# Fitting a nanobody to a bacterial iron-sulfur protein

The surface this nanobody covers consists mostly of loops bearing valine, leucine and cysteine, bordered by glutamates on a strand and a helix. It belongs to the target, a bacterial 2Fe-2S iron-sulfur cluster binding domain-containing protein. All structures and binding outcomes here come from computation rather than measurement.

Target sequence: MLPPGSLHLERFRAPDRPGLPPSDGGFEVELRRTGTTLRVPPDRTLLDVVREAVPGVPSSCEQGVCGTCETKVLAGTPDHHDVLLTDEEREEGTTMMICVGRSRSARPTLDL

Starting nanobody: QVQLVESGGGLVQAGGSLRLSCAASGFTSSTYFINWFRRAPGKEREFVAAITPRDDDTFYTDSVQGRFTISRDHAKNTVSLQMNSLRPEDTAVYYCAALRRPHYTRETYWGQGTRVTVSA

Co-folded model of the target and the binder:
């Protein structure tokens, strides 16, 4: 196991996706413009769930590196797993890559 | 003026190799994510490979993993895509794109593309 300082090798480096935090037992997502709330279980990506309600949501790499799935966050605290956002953007929490990102809050709101 | 210019495309037989280059001017490419995308005839543009700013970590779509290698030459301000073991389904126009996010500002710049044709 690397020391804690070694775990900060690259602040923008995405963590291992299968190792989501224990608090991620799933969450709900509100889609503001669509007017619905969806359950995102721990074994499904936010992107796949959102696509059931909004089939045209763009994606390409699904690895958090190309920016195609970037989505504005209106409320809540994202759990970021992308490699594209800066530390400052991640801390502010007003945007996220929904192909790999999840939530630390129970019901984030997306501008979808 | 920010500009990306792709080169190195051409006609090659299946199993062959090509090396694409993306020359950046008007900006320092090491502060950008550089992506390669491709568009096959009649299809939407799809992600191929990416290289991260500063650390040069690399990412690939599954269909090219192990065959394509993206790399950056910081001194020449260029990014290359080495394409080995080419297949007819790799036939496409290949585009480089630069993505930058300084201070919460999203910037995306596209090149004009370079055509790659892989004959059976």
């Amino acid at each position: 196991m690397l020391p804690p300082g070694s775990l900060h090798l690259e602040r923008f480096r995405a963590p291992d996706r299968p190792g989501l935090p224990p608090s991620d037992g799933g969450f709900e997502v509100e889609l503001r413009r669509t007017g619905t709330t969806l359950r995102v279980p721990p074994d499904r990506t936010l992107l796949d769930v959102v696509r059931e309600a909004v089939p045209g949501v763009p994606s390409s790499c699904e690895q958090g590196v190309c920016g195609t799935c970037e989505t504005k966050v209106l409320a809540g605290t994202p759990d970021h797993h992308d490699v594209l956002l800066t530390d400052e953007e991640r801390e502010e929490g007003t945007t996220m890559m929904i192909c790999v990102g999840r939530s630390r809050s129970a019901r984030p709101t997306l501008d979808l | 003026q920010v500009q990306l210019v792709e080169s190195g495309g051409g006609l090659v037989q299946a199993g062959g190799s090509l090396r694409l280059s993306c020359a950046a001017s008007g900006f320092t490419s090491s502060t950008y994510f550089i992506n390669w995308f491709r568009r096959a005839p009649g299809k939407e543009r799809e992600f191929v490979a990416a290289i991260t700013p500063r650390d040069d970590d690399t990412f690939y779509t599954d269909s090219v993993q192990g065959r394509f290698t993206i790399s950056r030459d910081h001194a020449k301000n260029t990014v290359s895509l080495q394409m080995n073991s080419l297949r007819p389904e790799d036939t496409a126009v290949y585009y480089c794109a630069a993505l930058r996010r300084p201070h919460y500002t999203r910037e995306t710049y596209w090149g004009q593309g370079t055509r790659v044709t892989v004959s059976a």

Residues are numbered sequentially along each chain, not by an antibody scheme. Initially, the binder's framework residues Phe47 and Tyr60 hydrogen-bond through their backbones to target Ser60 and Gln63. Its three binding loops, CDR1 to CDR3, cover the area around target Val65 and Leu84 and reach Glu70 and Glu89.

Each variant is made from, and compared with, the best design so far, called the template.

## Phe59Leu/Arg106Ser

What happens when Phe59Leu/Arg106Ser shortens side chains in CDR2 and CDR3? The pair is predicted to impair binding and is discarded. In the template, Phe59 rests against target Val65 and Val83, while Arg106 hydrogen-bonds to the backbone of target Gly67. The variant cannot be placed reliably, and either loss could be responsible.

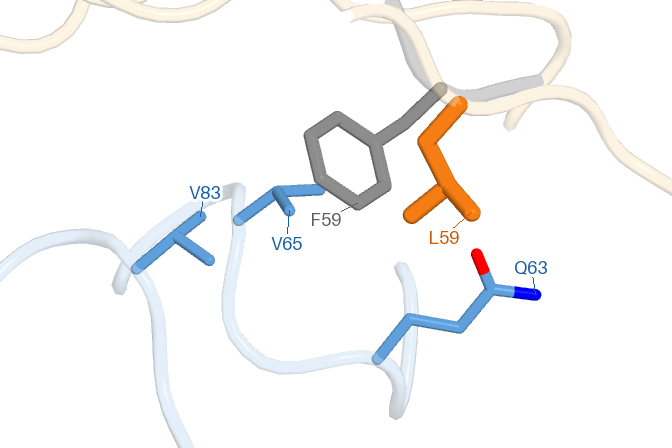
Phe59Leu is shown with the old side chain in gray, the new one in orange, and target Gln63, Val65 and Val83 in blue. These views use one predicted model apiece and draw its polar contacts as dashes; the text goes by what most predictions agree on, which may be fewer bonds.

## Phe33Ser/Phe59Leu

How does Phe33Ser in CDR1 fare alongside Phe59Leu? This variant is inferior by the score. The original rings together cover target Val65, Val83 and Leu84. Removing both plausibly leaves that nonpolar patch poorly covered, though the model settles on no dependable arrangement.

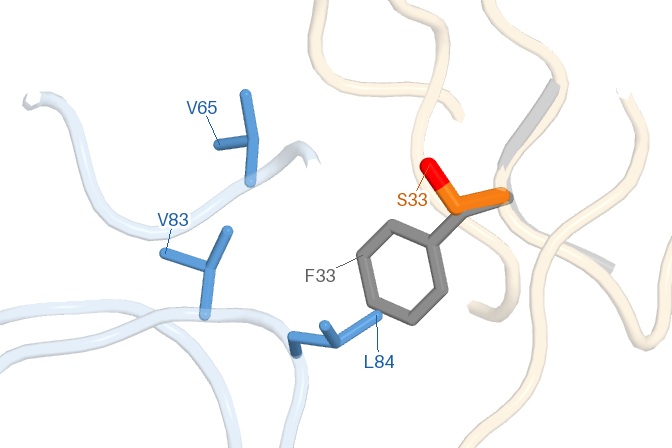
Phe33Ser is overlaid on the template's pose beside target Val65, Val83 and Leu84.

## Asp55Leu/Phe59Val

What follows from Asp55Leu/Phe59Val, both in CDR2? The nanobody is less likely to bind, by the model, and its placement is uncertain. Asp55 has no lasting target contact to lose, so suspicion falls on the smaller side chain at position 59, although that mutation is not tested alone.

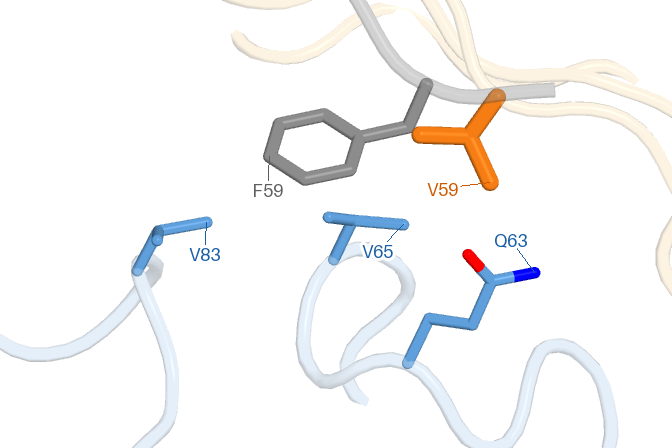
Phe59Val appears with target Gln63, Val65 and Val83.

## Phe33Leu/Tyr104Arg

What does Phe33Leu do together with Tyr104Arg in CDR3? The pair is predicted to be tolerated, with no clear gain, so the starting design remains the template. Leu33 keeps contact with target Leu84 and trades Val83 for Val65. Arg104 lies against target Glu89, as the tyrosine does, and adds a salt bridge to Glu92. Both replacements seem chemically suited to their surroundings, though opposing effects could also cancel.

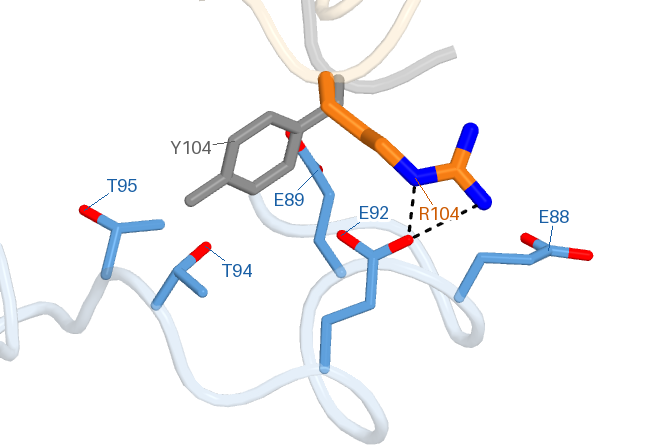
Tyr104Arg is drawn near target Glu88, Glu89 and Glu92.

## Pro102Val

What is the effect of Pro102Val alone in CDR3? The modelled interface improves greatly, and this variant becomes the template. Neither residue makes steady contact with the target, but binder Phe33 now reaches target Val65, and binder Tyr104 reaches target Glu92. Because proline restricts the backbone, replacing it may let the loop settle into a better fit.

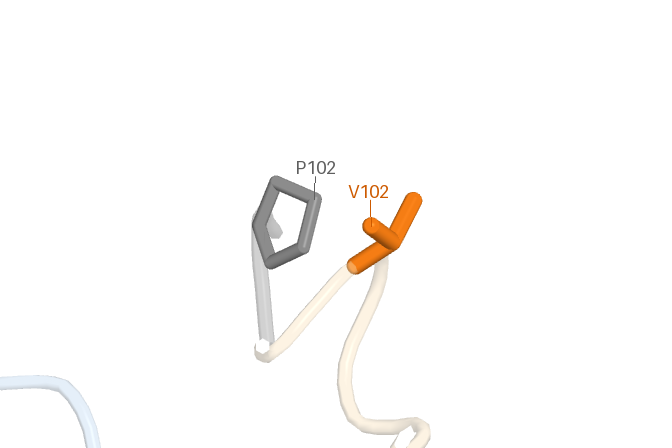
Pro102Val is shown with no target residue close enough to draw.

## Phe33Tyr/Thr105Arg

How does the template respond to Phe33Tyr in CDR1 and Thr105Arg in CDR3? The combination is predicted to be severely damaging. Tyr33 gains a hydrogen bond to the backbone of target Val83 but loses contact with Val65. Position 105 only grazes target Glu89 before and after. A hydroxyl may sit awkwardly in the nonpolar patch, although the arginine could also contribute.

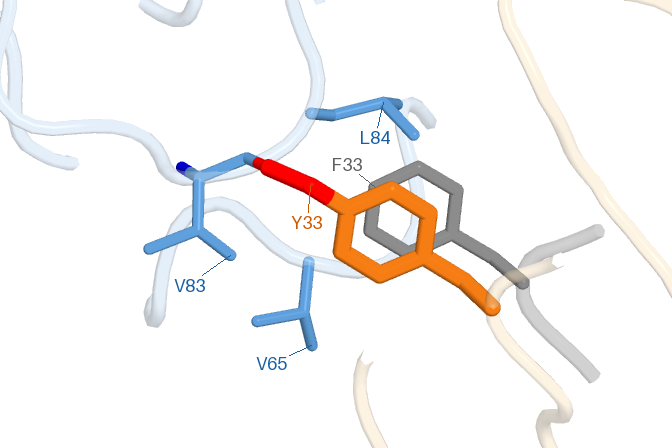
Phe33Tyr is seen beside target Val65, Val83 and Leu84.

## Phe33Tyr/Phe59Gln

What if Phe33Tyr comes with Phe59Gln instead? The variant is far less likely to bind, by the model, and has no reliable placement. Both template phenylalanines touch target Val65 and Val83, so making both more polar probably spoils a shared hydrophobic contact.

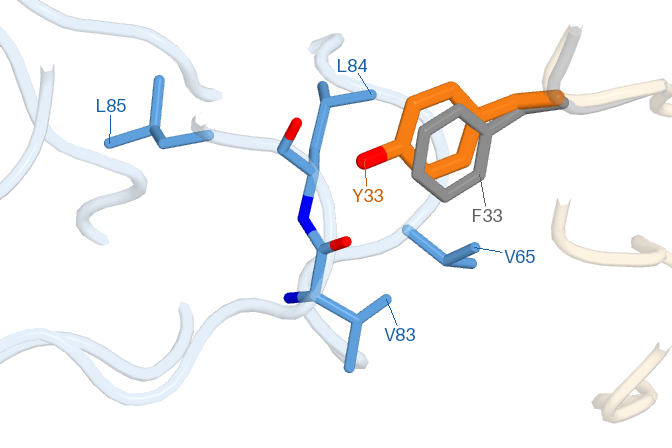
Phe33Tyr is overlaid on the template's pose with target Val65, Val83, Leu84 and Leu85.

## Arg101Lys/Tyr104Arg

What comes of Arg101Lys/Tyr104Arg in CDR3? The modelled interface deteriorates. Arg101 forms salt bridges with target Glu70 and Glu89 and lies along Leu84, Leu85 and Thr86, whereas lysine retains only Glu89. Arg104 has no steady partner.

The nanobody also shifts, with its Arg106 leaving target Gly67 for Leu84 and Glu89. Lysine may lack the reach and broad charged tip needed to span both glutamates, but its effect is not isolated.

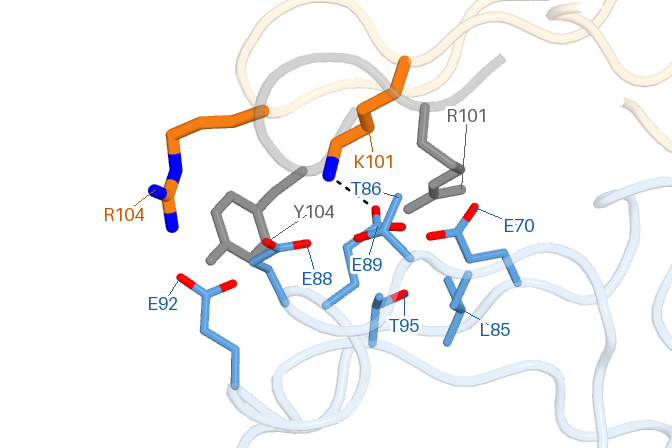
Arg101Lys/Tyr104Arg is shown among target residues including Glu70, Thr86, Glu89 and Glu92.

## Leu99Ile/Arg106Leu

Where does Leu99Ile/Arg106Leu, also in CDR3, take the design? It is predicted to impair binding, and the template stays. Ile99 only skims target Cys66, which Leu99 contacts well. Leu106 meets target Gly67 and Leu84 but gives up arginine's hydrogen bond to Gly67 and salt bridge to Glu70. Binder Phe47 also loses target Cys66, and binder Arg101 loses target Thr86, suggesting a wider loosening.

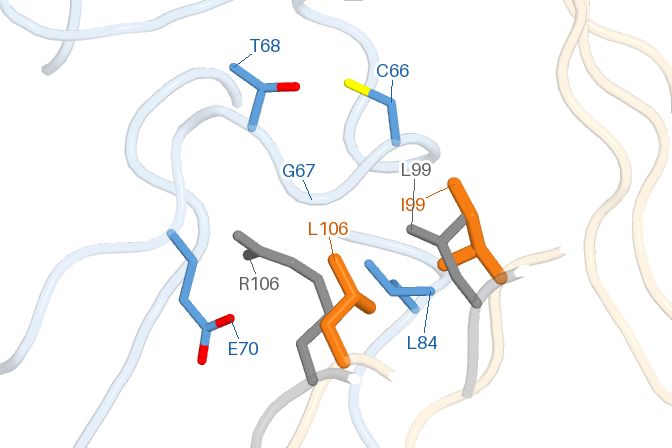
Leu99Ile/Arg106Leu appears with target Cys66, Gly67, Thr68, Glu70 and Leu84.

## Thr105Lys/Arg106Leu

And when Arg106Leu is paired with Thr105Lys? This combination is predicted to be advantageous, and both mutations enter the template. Leu106 exchanges arginine's polar bonds for nonpolar contact with target Leu84. Lys105, like threonine, only brushes target Glu89, but may help by preserving positive charge near the acidic helix. The contrast with the previous variant suggests that Arg106Leu cannot be judged apart from its companion mutation.

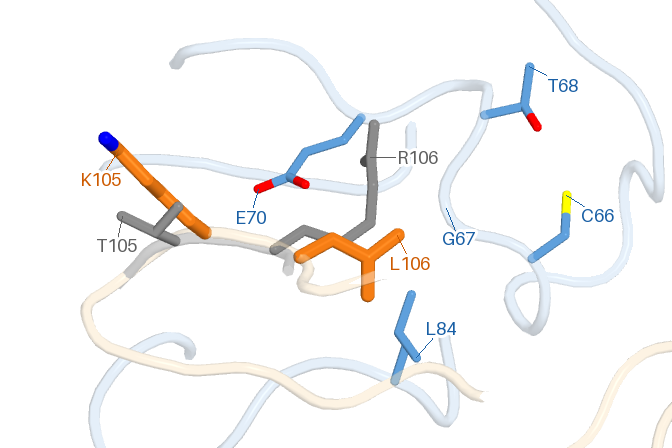
Thr105Lys/Arg106Leu is drawn with target Cys66, Gly67, Thr68, Glu70 and Leu84.

## Tyr104Arg

What does Tyr104Arg do by itself? It is about level with the template by the score and is not adopted. Tyr104 lies against target Glu88, Glu89 and Glu92 and hydrogen-bonds to Glu92. Arginine keeps the Glu89 contact and forms salt bridges with the other two glutamates, apparently an even trade on this acidic helix.

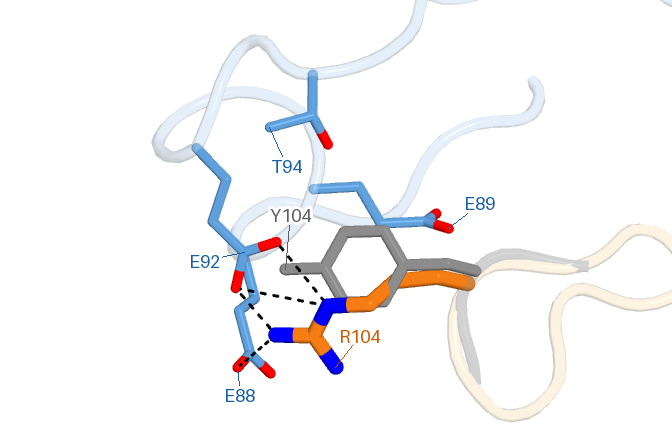
Tyr104Arg is shown beside target Glu88, Glu89, Glu92 and Thr94.

## Leu99His/Tyr104Gly

How does Leu99His/Tyr104Gly compare? The modelled interface deteriorates sharply. Glycine has no side chain to replace tyrosine's contacts with the helix and hardly reaches target Glu89. His99 makes only marginal contact with target Cys66. Stripping position 104 is a plausible cause, though both sites lose contact.

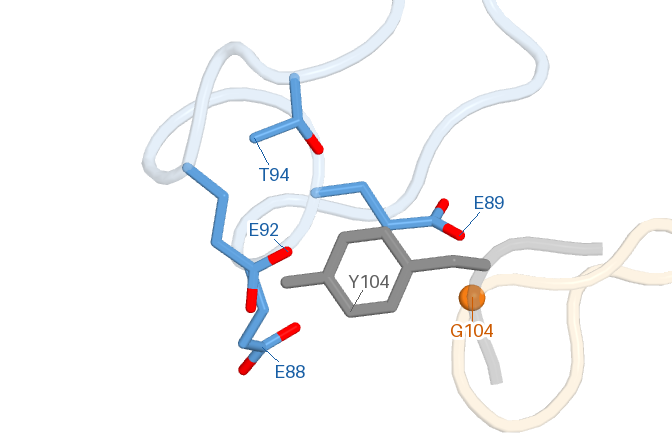
Tyr104Gly appears near target Glu88, Glu89, Glu92 and Thr94.

## Tyr104Arg/Leu106Val

What happens when Leu106Val accompanies Tyr104Arg? The variant is far inferior by the score. Arg104 still forms a salt bridge with target Glu92, but Val106 loses target Leu84 and only grazes Cys66 and Gly67. Binder Arg101 also loses target Leu84, and binder Phe47 parts from target Ser60. Since Tyr104Arg alone is tolerated in this template, the shorter valine is the likely cause, at least in this pairing.

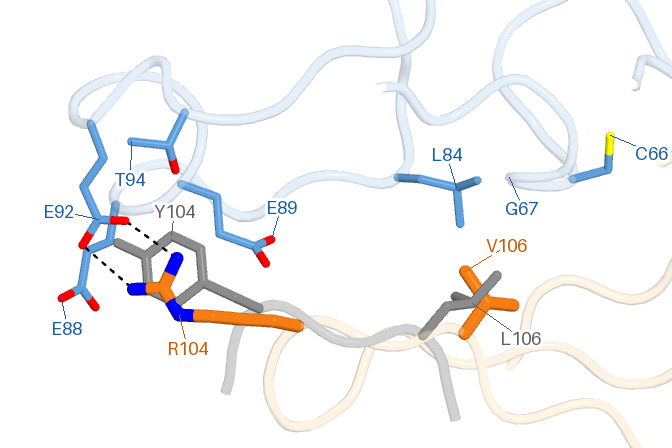
Tyr104Arg/Leu106Val is seen with target residues including Cys66, Gly67, Leu84, Glu89 and Glu92.

## Ile34Val/Lys105Gly

What results from Ile34Val in CDR1 with Lys105Gly in CDR3? The pair is predicted to impair binding greatly. The contacts explain little: position 34 has no steady target partner, position 105 still brushes target Glu89, and binder Tyr104 loses only target Glu88. Lost charge, a more flexible loop or altered packing within the nanobody could each contribute.

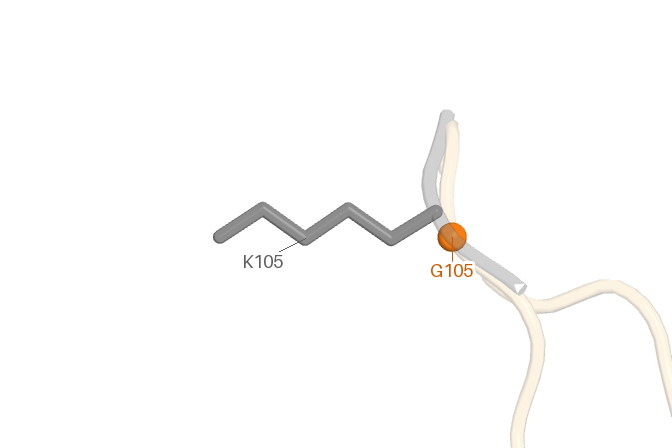
Lys105Gly is shown without target residues, as none lies near enough.

## Asn35Asp

What does a negative charge at the end of CDR1, through Asn35Asp, bring? The mutation is predicted to be damaging and is left behind. Both residues make only faint contact with target Val65 and Cys66, so the contacts offer no explanation. A carboxylate may be costly to shield from water here, especially near an acidic target surface.

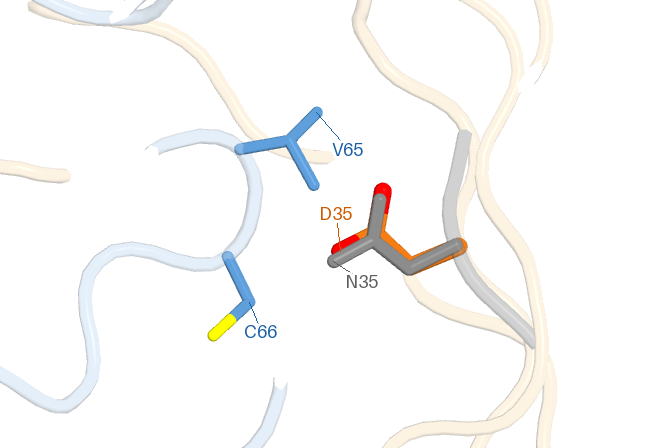
Asn35Asp is drawn beside target Val65 and Cys66.

## Leu99His/Thr108Tyr

How does Leu99His fare with Thr108Tyr at the other end of CDR3? The pair is predicted to improve binding and joins the template. His99 keeps contact with target Cys66 and adds a hydrogen bond to the backbone of Val65. Tyr108 hydrogen-bonds to the backbone of target Cys66, where threonine has no steady contact, and binder Leu106 gains target Gly67. Satisfying the loop's polar backbone groups may explain the gain, but neither mutation can take sole credit.

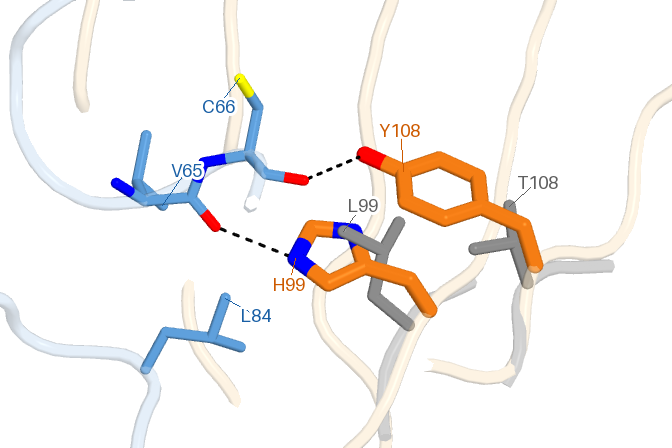
Leu99His/Thr108Tyr appears with target Val65, Cys66 and Leu84.

## Asp57Arg

What does reversing a CDR2 charge with Asp57Arg do? It is predicted to be tolerated without clear benefit, so the template is unchanged. Aspartate has no lasting target contact, and arginine merely skims target Val83. The position probably lies too far toward the edge for its charge to matter much.

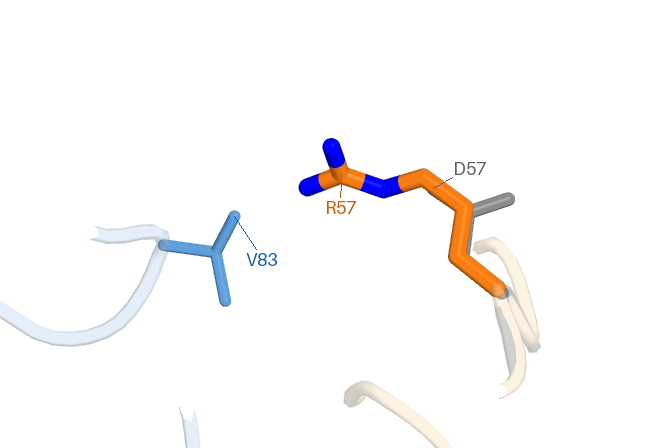
Asp57Arg is shown near target Val83.

## Phe59Met/Tyr104Lys

What follows when Phe59Met/Tyr104Lys replaces two rings with flexible chains? The variant is less likely to bind, by the model, and is not kept. Met59 touches the same target residues as phenylalanine: Gln63, Val65 and Val83. Lys104 forms a salt bridge with target Glu92 but loses the hydrogen bonds to Glu89 and Glu92. Those lost bonds, or a looser fit at either site, may account for the decline.

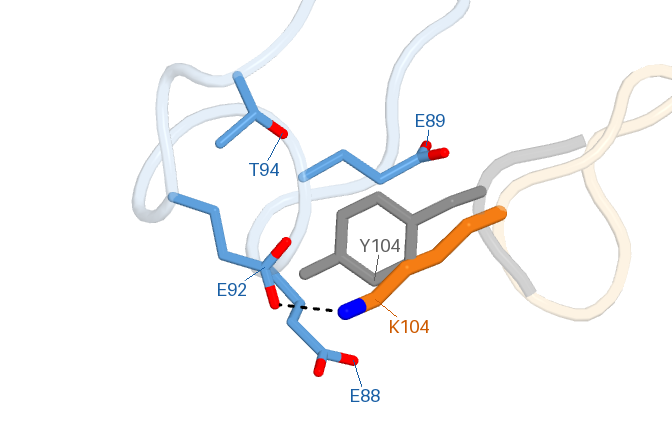
Tyr104Lys is seen beside target Glu88, Glu89, Glu92 and Thr94.

## What this target wants from a binder

The best design carries Leu99His/Pro102Val/Thr105Lys/Arg106Leu/Thr108Tyr. It is far superior to the start by the score, and its interface is predicted with confidence.

Final nanobody: QVQLVESGGGLVQAGGSLRLSCAASGFTSSTYFINWFRRAPGKEREFVAAITPRDDDTFYTDSVQGRFTISRDHAKNTVSLQMNSLRPEDTAVYYCAAHRRVHYKLEYYWGQGTRVTVSA

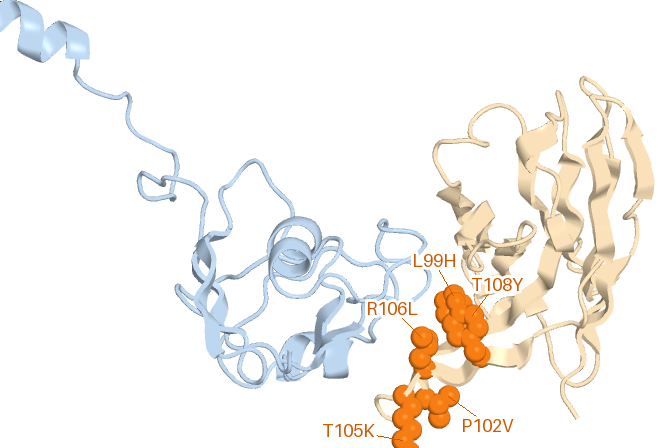
The whole final complex shows the target in pale blue and the binder in pale orange, with side chains that differ from the start as orange spheres.

The predictions favor nonpolar cover over target Val65, Val83 and Leu84, supplied by binder Phe33, Phe59 and Leu106. Along the target loop from Ser60 to Cys66, they favor hydrogen bonds from binder His99 and Tyr108, introduced as a pair. Binder Phe47, Ala50 and Tyr60 also hold this loop, though no variant tests them.

For the target's glutamates, the predictions favor binder Arg101 spanning target Glu70 and Glu89, and a large hydrogen-bonding side chain at binder position 104, either tyrosine or arginine. Residues with little direct contact appear to count too: valine is strongly preferred to proline at binder position 102, and lysine at 105 is favored together with Leu106.

The model argues against aspartate at binder position 35. On the less certain evidence of paired mutations, it also argues against polar side chains at 33, replacing Phe59, lysine at 101, glycine at 104 or 105, and shortening Leu106 to valine.